Designing a minibinder against a carboxypeptidase regulatory-like domain

The target was a carboxypeptidase regulatory-like domain-containing protein from Planctomycetota.

Target sequence: MPSDFRTGLLSLLCLAAFAGCSGGMPIPRTVPVKGSVTSKGKPAPGMRVKFHPQFDIGAVKLIPYGETGAEGTFTLNTGQIGNGAPVGDYIVTIEKPRASSDAGGLEIEVDDLKGKYSDPAKSQFKVTLQSGENVLPPFDI

Starting binder sequence: QYLEFYEKYAYLKLSDGRKLKLIDIEQLDKDIYRLSIDDDGERKSVTAKFKGYDEDKDYMIFEQNGRPLLLIPQ

Backbone model:
């Protein structure tokens, strides 16, 4: 028998259970989504897409997002890796995150596109996600 | 609504004492958040792990690489 029964049984488990149970946010029902980003007709790796819901998604600031791989393709995550996104209408923004650090050692990201495609009020990309699988046309920037 | 909960917090306080205006907060995964800040007119994002609430001071507590980051209300 591992000795953690003695250590975790009485005080630590009770504290972890109460503290841990209060932190979760509900994740809405999702559908699979696949898409791609192109730039001047060529695959655009290293991009982040954000799907801004045009409806009440329910939970705290859930913005479905994906990141393009080497072939310029992405899938979506909504508060959980790999789960897709809820059905509904979205405005899509695109950024190119570049990792950096400041003088204090804080790891940060900046947008190498300088915000050109990151304002949902100015975005040309509108998407409706439906039940079942969603394979989207490319977002060309 | 749930968005109103996050409108309460106005600043991200860094472990070196800097206090930067919060633009946005996004949940990426369980306990993993992206915090967007305005640093002298430049938008920057920080990915950090949520650690809990300080209910006495009304802070959200985050951590990146062992360094605390605090979301502070207005």
């Amino acid at each position: 028998m591992p000795s953690d029964f003695r250590t975790g049984l009485l005080s630590l488990l009770c504290l972890a259970a109460f503290a841990g149970c209060s932190g979760g946010m509900p994740i809405p029902r999702t559908v699979p989504v696949k898409g791609s980003v192109t730039s001047k007709g060529k695959p655009a790796p290293g991009m982040r897409v954000k799907f801004h819901p045009q409806f009440d998604i329910g939970a705290v600031k859930l913005i479905p997002y994906g990141e393009t791989g080497a072939e310029g393709t992405f899938t979506l995550n909504t508060g959980q890796i790999g789960n897709g996104a809820p059905v509904g209408d979205y405005i899509v923004t695109i950024e190119k995150p570049r990792a950096s650090s400041d003088a204090g050692g804080l790891e940060i990201e900046v947008d190498d596109l300088k915000g050109k495609y990151s304002d949902p009020a100015k975005s040309q990309f509108k998407v409706t996600l439906q039940s079942g699988e969603n394979v989207l046309p490319p977002f060309d920037i | 609504q749930y968005l109103e909960f996050y409108e309460k917090y106005a600043y991200l306080k860094l472990s070196d004492g800097r206090k930067l205006k919060l633009i946005d907060i996004e949940q990426l995964d369980k306990d993993i958040y992206r915090l967007s800040i305005d640093d002298d007119g430049e938008r920057k994002s920080v990915t950090a792990k949520f650690k809990g609430y300080d209910e006495d001071k009304d802070y959200m507590i985050f951590e990146q690489n062992g360094r605390p980051l605090l979301l502070i209300p207005q």

All structures and effects on binding below were computed predictions, presumably reasonable estimates but never measured.

The first variant, I25F/E26D/K30I/R67E, was predicted to bind much more weakly than the starting design. It had no reliable pose, so its new contacts were unknown. Originally, the binder's strand residue E26 formed a salt bridge with target K50, and R67 hydrogen-bonded to the backbone of target G104 and G105. A shorter acid and a reversed charge may have disrupted these links.

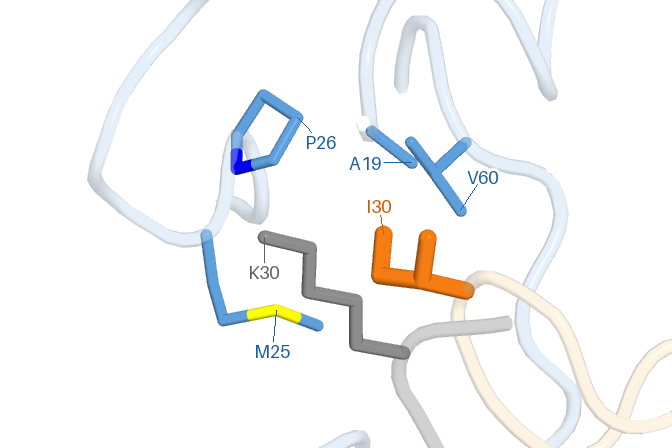
Binder mutation K30I with target A19, M25, P26 and V60, showing the old side chain in gray, the new one in orange and target residues in blue. Each close-up shows one of several predicted models, with close polar atoms joined by dashes; the discussion ignores those that don't recur across predictions.

Y6S/V46Q, also made from the starting design, was predicted to weaken binding greatly. The binder's loop residue Y6 had rested against target V60, a contact serine did not keep. Q46 still met target L106, but a polar amide probably suited that leucine less than valine had. The binder shifted, and the backbone of its L28 lost a hydrogen bond to target Y65.

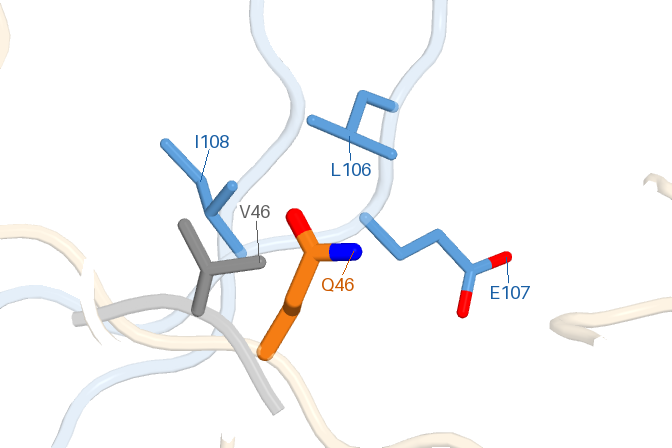
Binder mutation V46Q with target L106, E107 and I108.

With R34F/L69S, predicted binding was much weaker. The binder's strand residue R34 had lain against target R48, close to the positive charges of both R48 and K50. Phenylalanine removed that apparent repulsion but only grazed the site, while S69 gave up leucine's hydrophobic contact with target L106. The pose moved, again breaking the bond to target Y65.

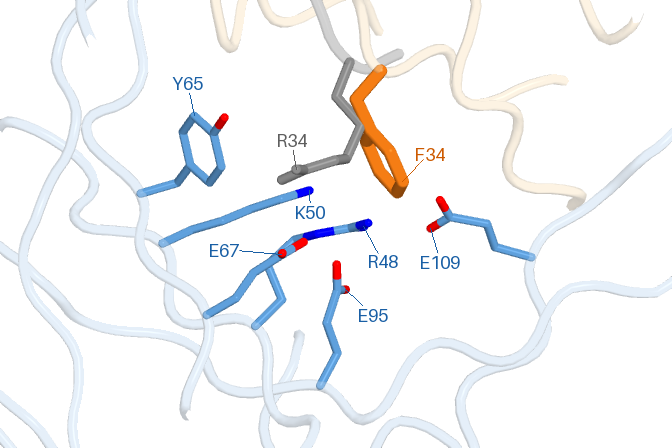
Binder mutation R34F with target R48, K50, Y65, E67, E95 and E109.

Y6P/S36Y was predicted to strengthen binding and became the best design so far. On the binder's fourth strand, S36 had made no lasting contact, whereas the longer tyrosine hydrogen-bonded to target K50. Binder R34 gained a salt bridge with target E67, and binder D29 a hydrogen bond to the backbone of target I81. P6 lost the contact with target V60, suggesting that it was dispensable.

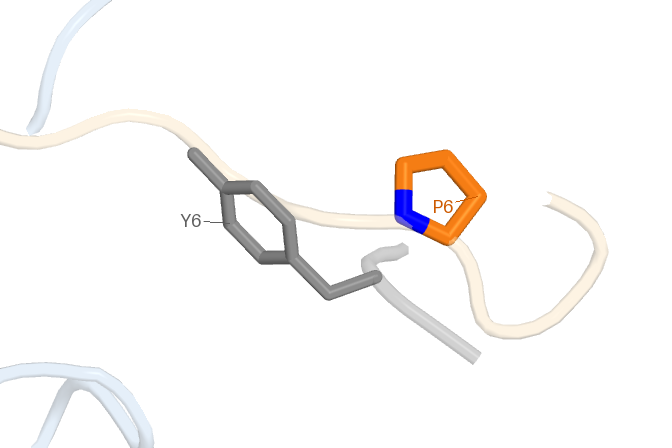
Binder mutation Y6P, with the old binder overlaid on the new pose and no target residue near enough to draw.

Adding D16Q/E26W to this design made predicted binding far weaker. The binder's loop residue D16 had only brushed target G104, so little contact was lost there. W26 lay against target I63 but could not replace glutamate's salt bridge to target K50. The new links to target E67 and I81 also vanished, perhaps because the bulky ring disturbed the fit.

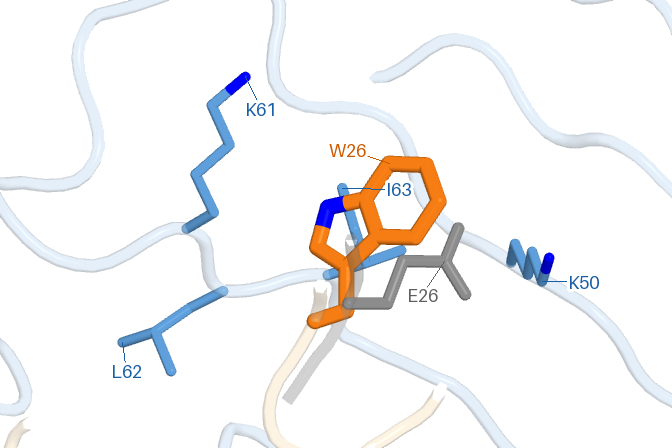
Binder mutation E26W with target K50, K61, L62 and I63.

D24N/R34K/Q64L/R67K was predicted to weaken binding sharply, and no dependable pose emerged. In the best design so far, binder D24 paired with target K61, R34 with target E67, and Q64 hydrogen-bonded to the backbone of target E107. Asparagine lacks the charge and leucine the polar group for such bonds, but the effects of the four mutations could not be separated.

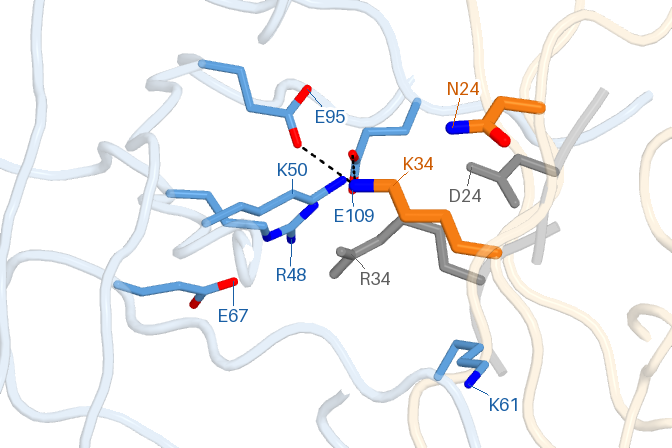
Binder mutations R34K and D24N with target R48, K50, K61, E67, E95 and E109.

For P6Y/Y36D/M60K, predicted binding was much weaker, and the binder's placement was uncertain. The variant restored the original tyrosine at position 6 but removed Y36, the partner of target K50. Aspartate may have been too short to take over. Binder M60, a strand residue, had no regular target contact, so any effect of lysine there may have been indirect.

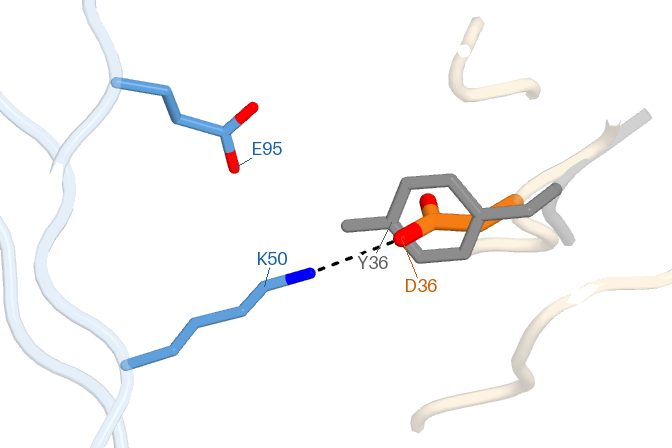
Binder mutation Y36D with target K50 and E95.

I25Y/L28K/Y36W was predicted to weaken binding considerably. In a shifted pose, binder Y25 leaned on target K61, which isoleucine had hardly reached. However, K28 lost leucine's packing and backbone bond with target Y65 and brought a positive charge near target R48. W36 lay against target E95 without bonding to K50, suggesting that an aromatic ring could not stand in for tyrosine's hydroxyl.

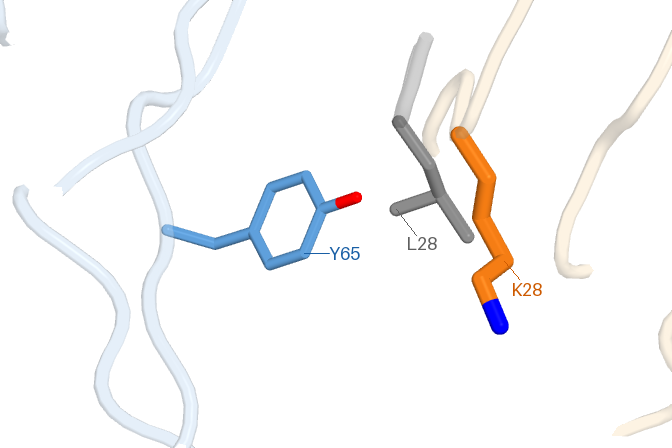
Binder mutation L28K with target Y65.

Predicted binding was also far weaker for I25L/Y36D. Neither new side chain held a contact with the target. Although its charge complemented target K50, D36 formed no salt bridge, which supported the idea that this position needed reach. The binder's third strand also lost its links from D24 to target K61, Q27 to target G79 and L28 to target Y65.

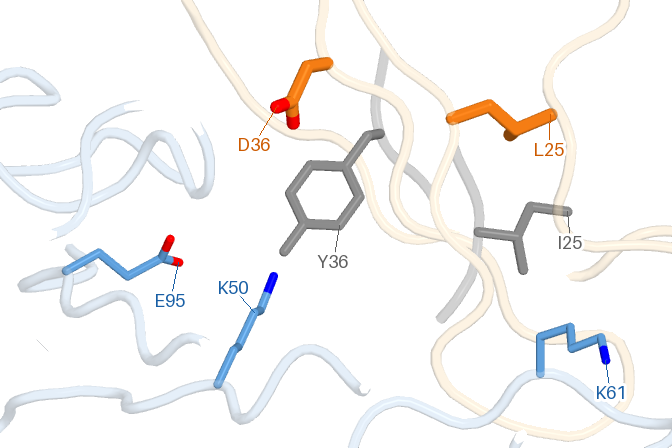
Binder mutations Y36D and I25L with target K50, K61 and E95.

E4I/F5N/E7D/K44F gave stronger predicted binding and became the best design so far. In the binder's N-terminal loop, I4 settled against target M25, while positions 5 and 7 stayed clear of the target. On the fifth strand, F44 kept lysine's contact with target I108, though not with V110. These nonpolar pairings may have helped, as may a new salt bridge from binder R34 to target E109.

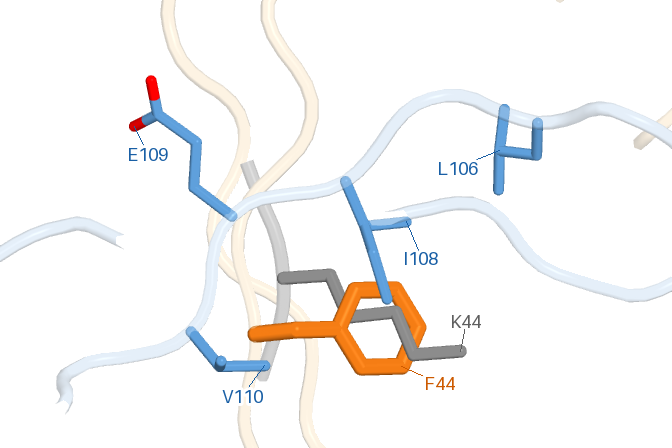
Binder mutation K44F with target L106, I108, E109 and V110.

On this new background, R34Y/Q64E/L69K was predicted to weaken binding greatly. Binder Y34 hydrogen-bonded to target R48, but arginine's salt bridges to target E67 and E109 were gone. E64 replaced a hydrogen bond to the backbone of target E107 with a likely repulsion from its acidic side chain, and K69 set a charged residue against the hydrophobic target L106. The binder shifted and lost its bond to target Y65.

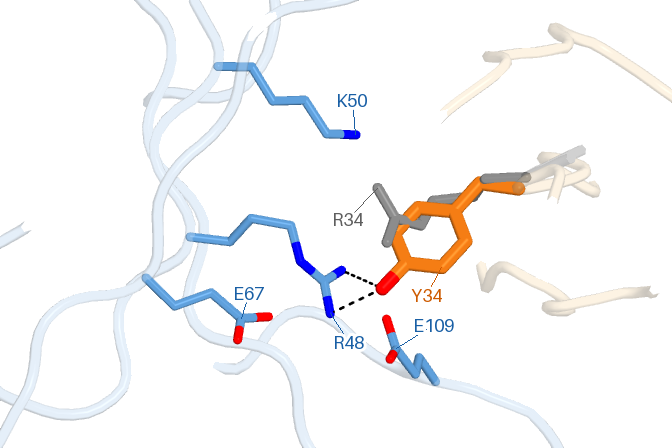
Binder mutation R34Y with target R48, K50, E67 and E109.

R18K/R34M/S45T led to weaker predicted binding. Binder K18 did not maintain arginine's salt bridge to target D102. M34 packed against target R48 and K50 but had no charge to offer the nearby glutamates. T45 preserved the hydrogen bond to target E109, as expected for a bond between two backbones. Once more the pose moved and the bond to target Y65 broke.

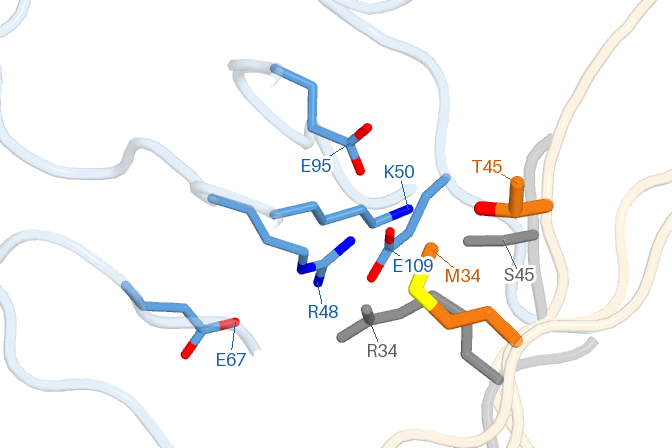
Binder mutations R34M and S45T with target R48, K50, E67, E95 and E109.

With D24E/E26Q/R67K, predicted binding was stronger, and this variant became the best design so far. As the pose shifted, the binder's longer E24 took over the salt bridge to target K50, leaving aspartate's former partner, K61. Q26 hydrogen-bonded to the backbone of target I63 and packed against I63 and Y65. Unlike glutamate, an amide can donate such a bond. Binder Y33 and Y36 gained hydrogen bonds to target K61 and E95, respectively, which perhaps outweighed the bond to target G104 lost with R67.

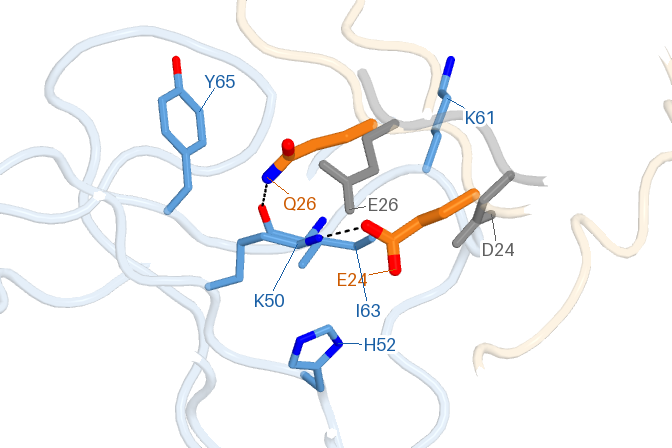
Binder mutations E26Q and D24E with target K50, H52, K61, I63 and Y65.

Introducing L20F/E24S/Y36Q/V46I into that design was predicted to weaken binding severely. Binder positions 20 and 46 kept much the same contacts with target L106, but S24 and Q36 no longer engaged the target. K50 of the target thus lost both partners, probably the main cost. The binder's backbone bonds from Q27 to target K61 and from L28 to target Y65 disappeared too.

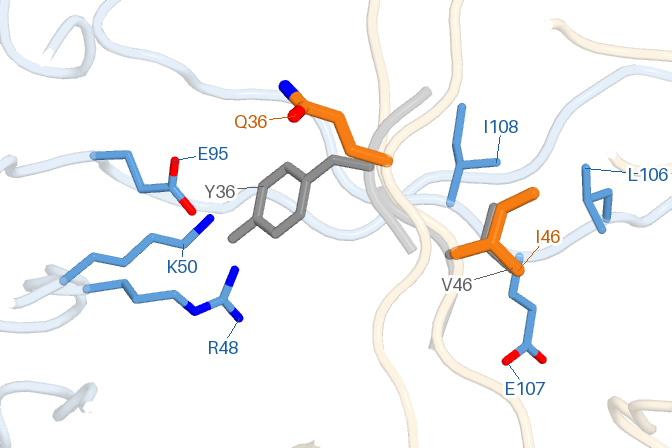
Binder mutations V46I and Y36Q with target R48, K50, E95, L106, E107 and I108.

N5T/R18N/F44Y left predicted binding about the same and was not carried forward. Binder T5 only skimmed target V60, and Y44 covered target V110 as well as I108. N18 gave up the salt bridge to target D102, so that bridge was either of little value or offset by the other mutations.

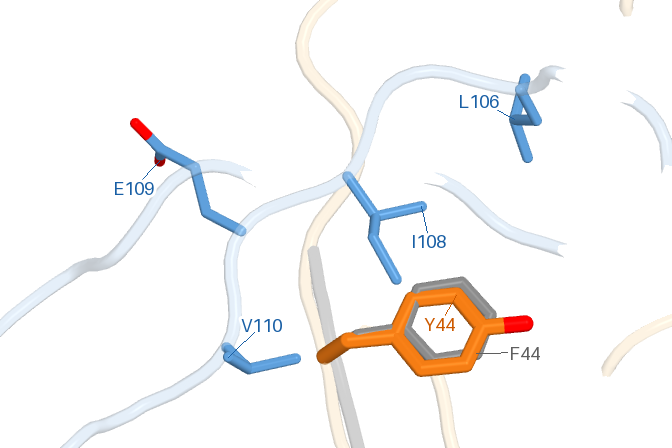
Binder mutation F44Y with target L106, I108, E109 and V110.

L28N/F44I was predicted to weaken binding. The mutated sites themselves offered little explanation, since N28 kept both interactions with target Y65 and I44 still met target I108. Nearby, however, binder I25 and Q27 lost their packing and backbone bond with target K61, and Q26 its packing on target I63. Loosening of this strand may have outweighed new polar links to target E95 and E109.

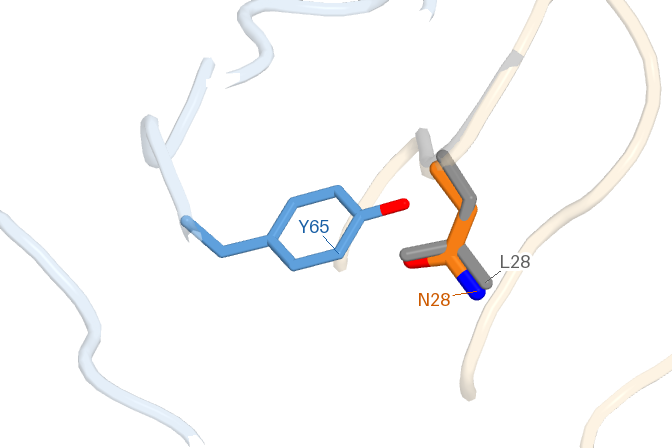
Binder mutation L28N with target Y65.

The best design overall therefore combined Y6P/S36Y, E4I/F5N/E7D/K44F and D24E/E26Q/R67K. Its interface was modelled with confidence, and its predicted binding was far stronger than that of the starting design.

Final binder sequence: QYLINPDKYAYLKLSDGRKLKLIEIQQLDKDIYRLYIDDDGERFSVTAKFKGYDEDKDYMIFEQNGKPLLLIPQ

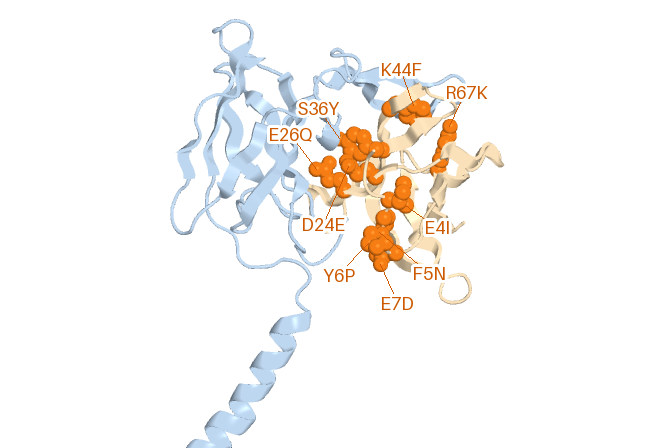
The final complex, with the target in pale blue, the binder in pale orange and side chains that differ from the start as orange spheres.

Because mutations always came in groups, the preferences at single positions remained inferences. The predictions favored a binder whose residues 24 to 29 lay along target K61, I63, Y65 and I81, with a hydrogen-bonding amide at 26, leucine at 28 and backbone bonds from 27 and 28. Every variant that lost the bond from residue 28 to target Y65 had weaker predicted binding, though keeping it was no guarantee.

At the target's charged patch, the predictions favored long side chains with matching polar ends: glutamate at binder position 24 for K50, tyrosine at 36 bridging K50 and E95, and arginine at 34 for E67 and E109, despite the neighboring R48. Along target L106 to E109, they favored nonpolar binder residues at 14, 46 and 69 against L106, an aromatic ring at 44 against I108, a backbone bond from 45 to E109, and neutral amides at 64 and 65 for E107. They disfavored replacing binder R34 or Y36, placing tryptophan at 26, bringing like charges from positions 28 or 64 toward target R48 or E107, and putting polar side chains at 46 or 69 against the target's L106.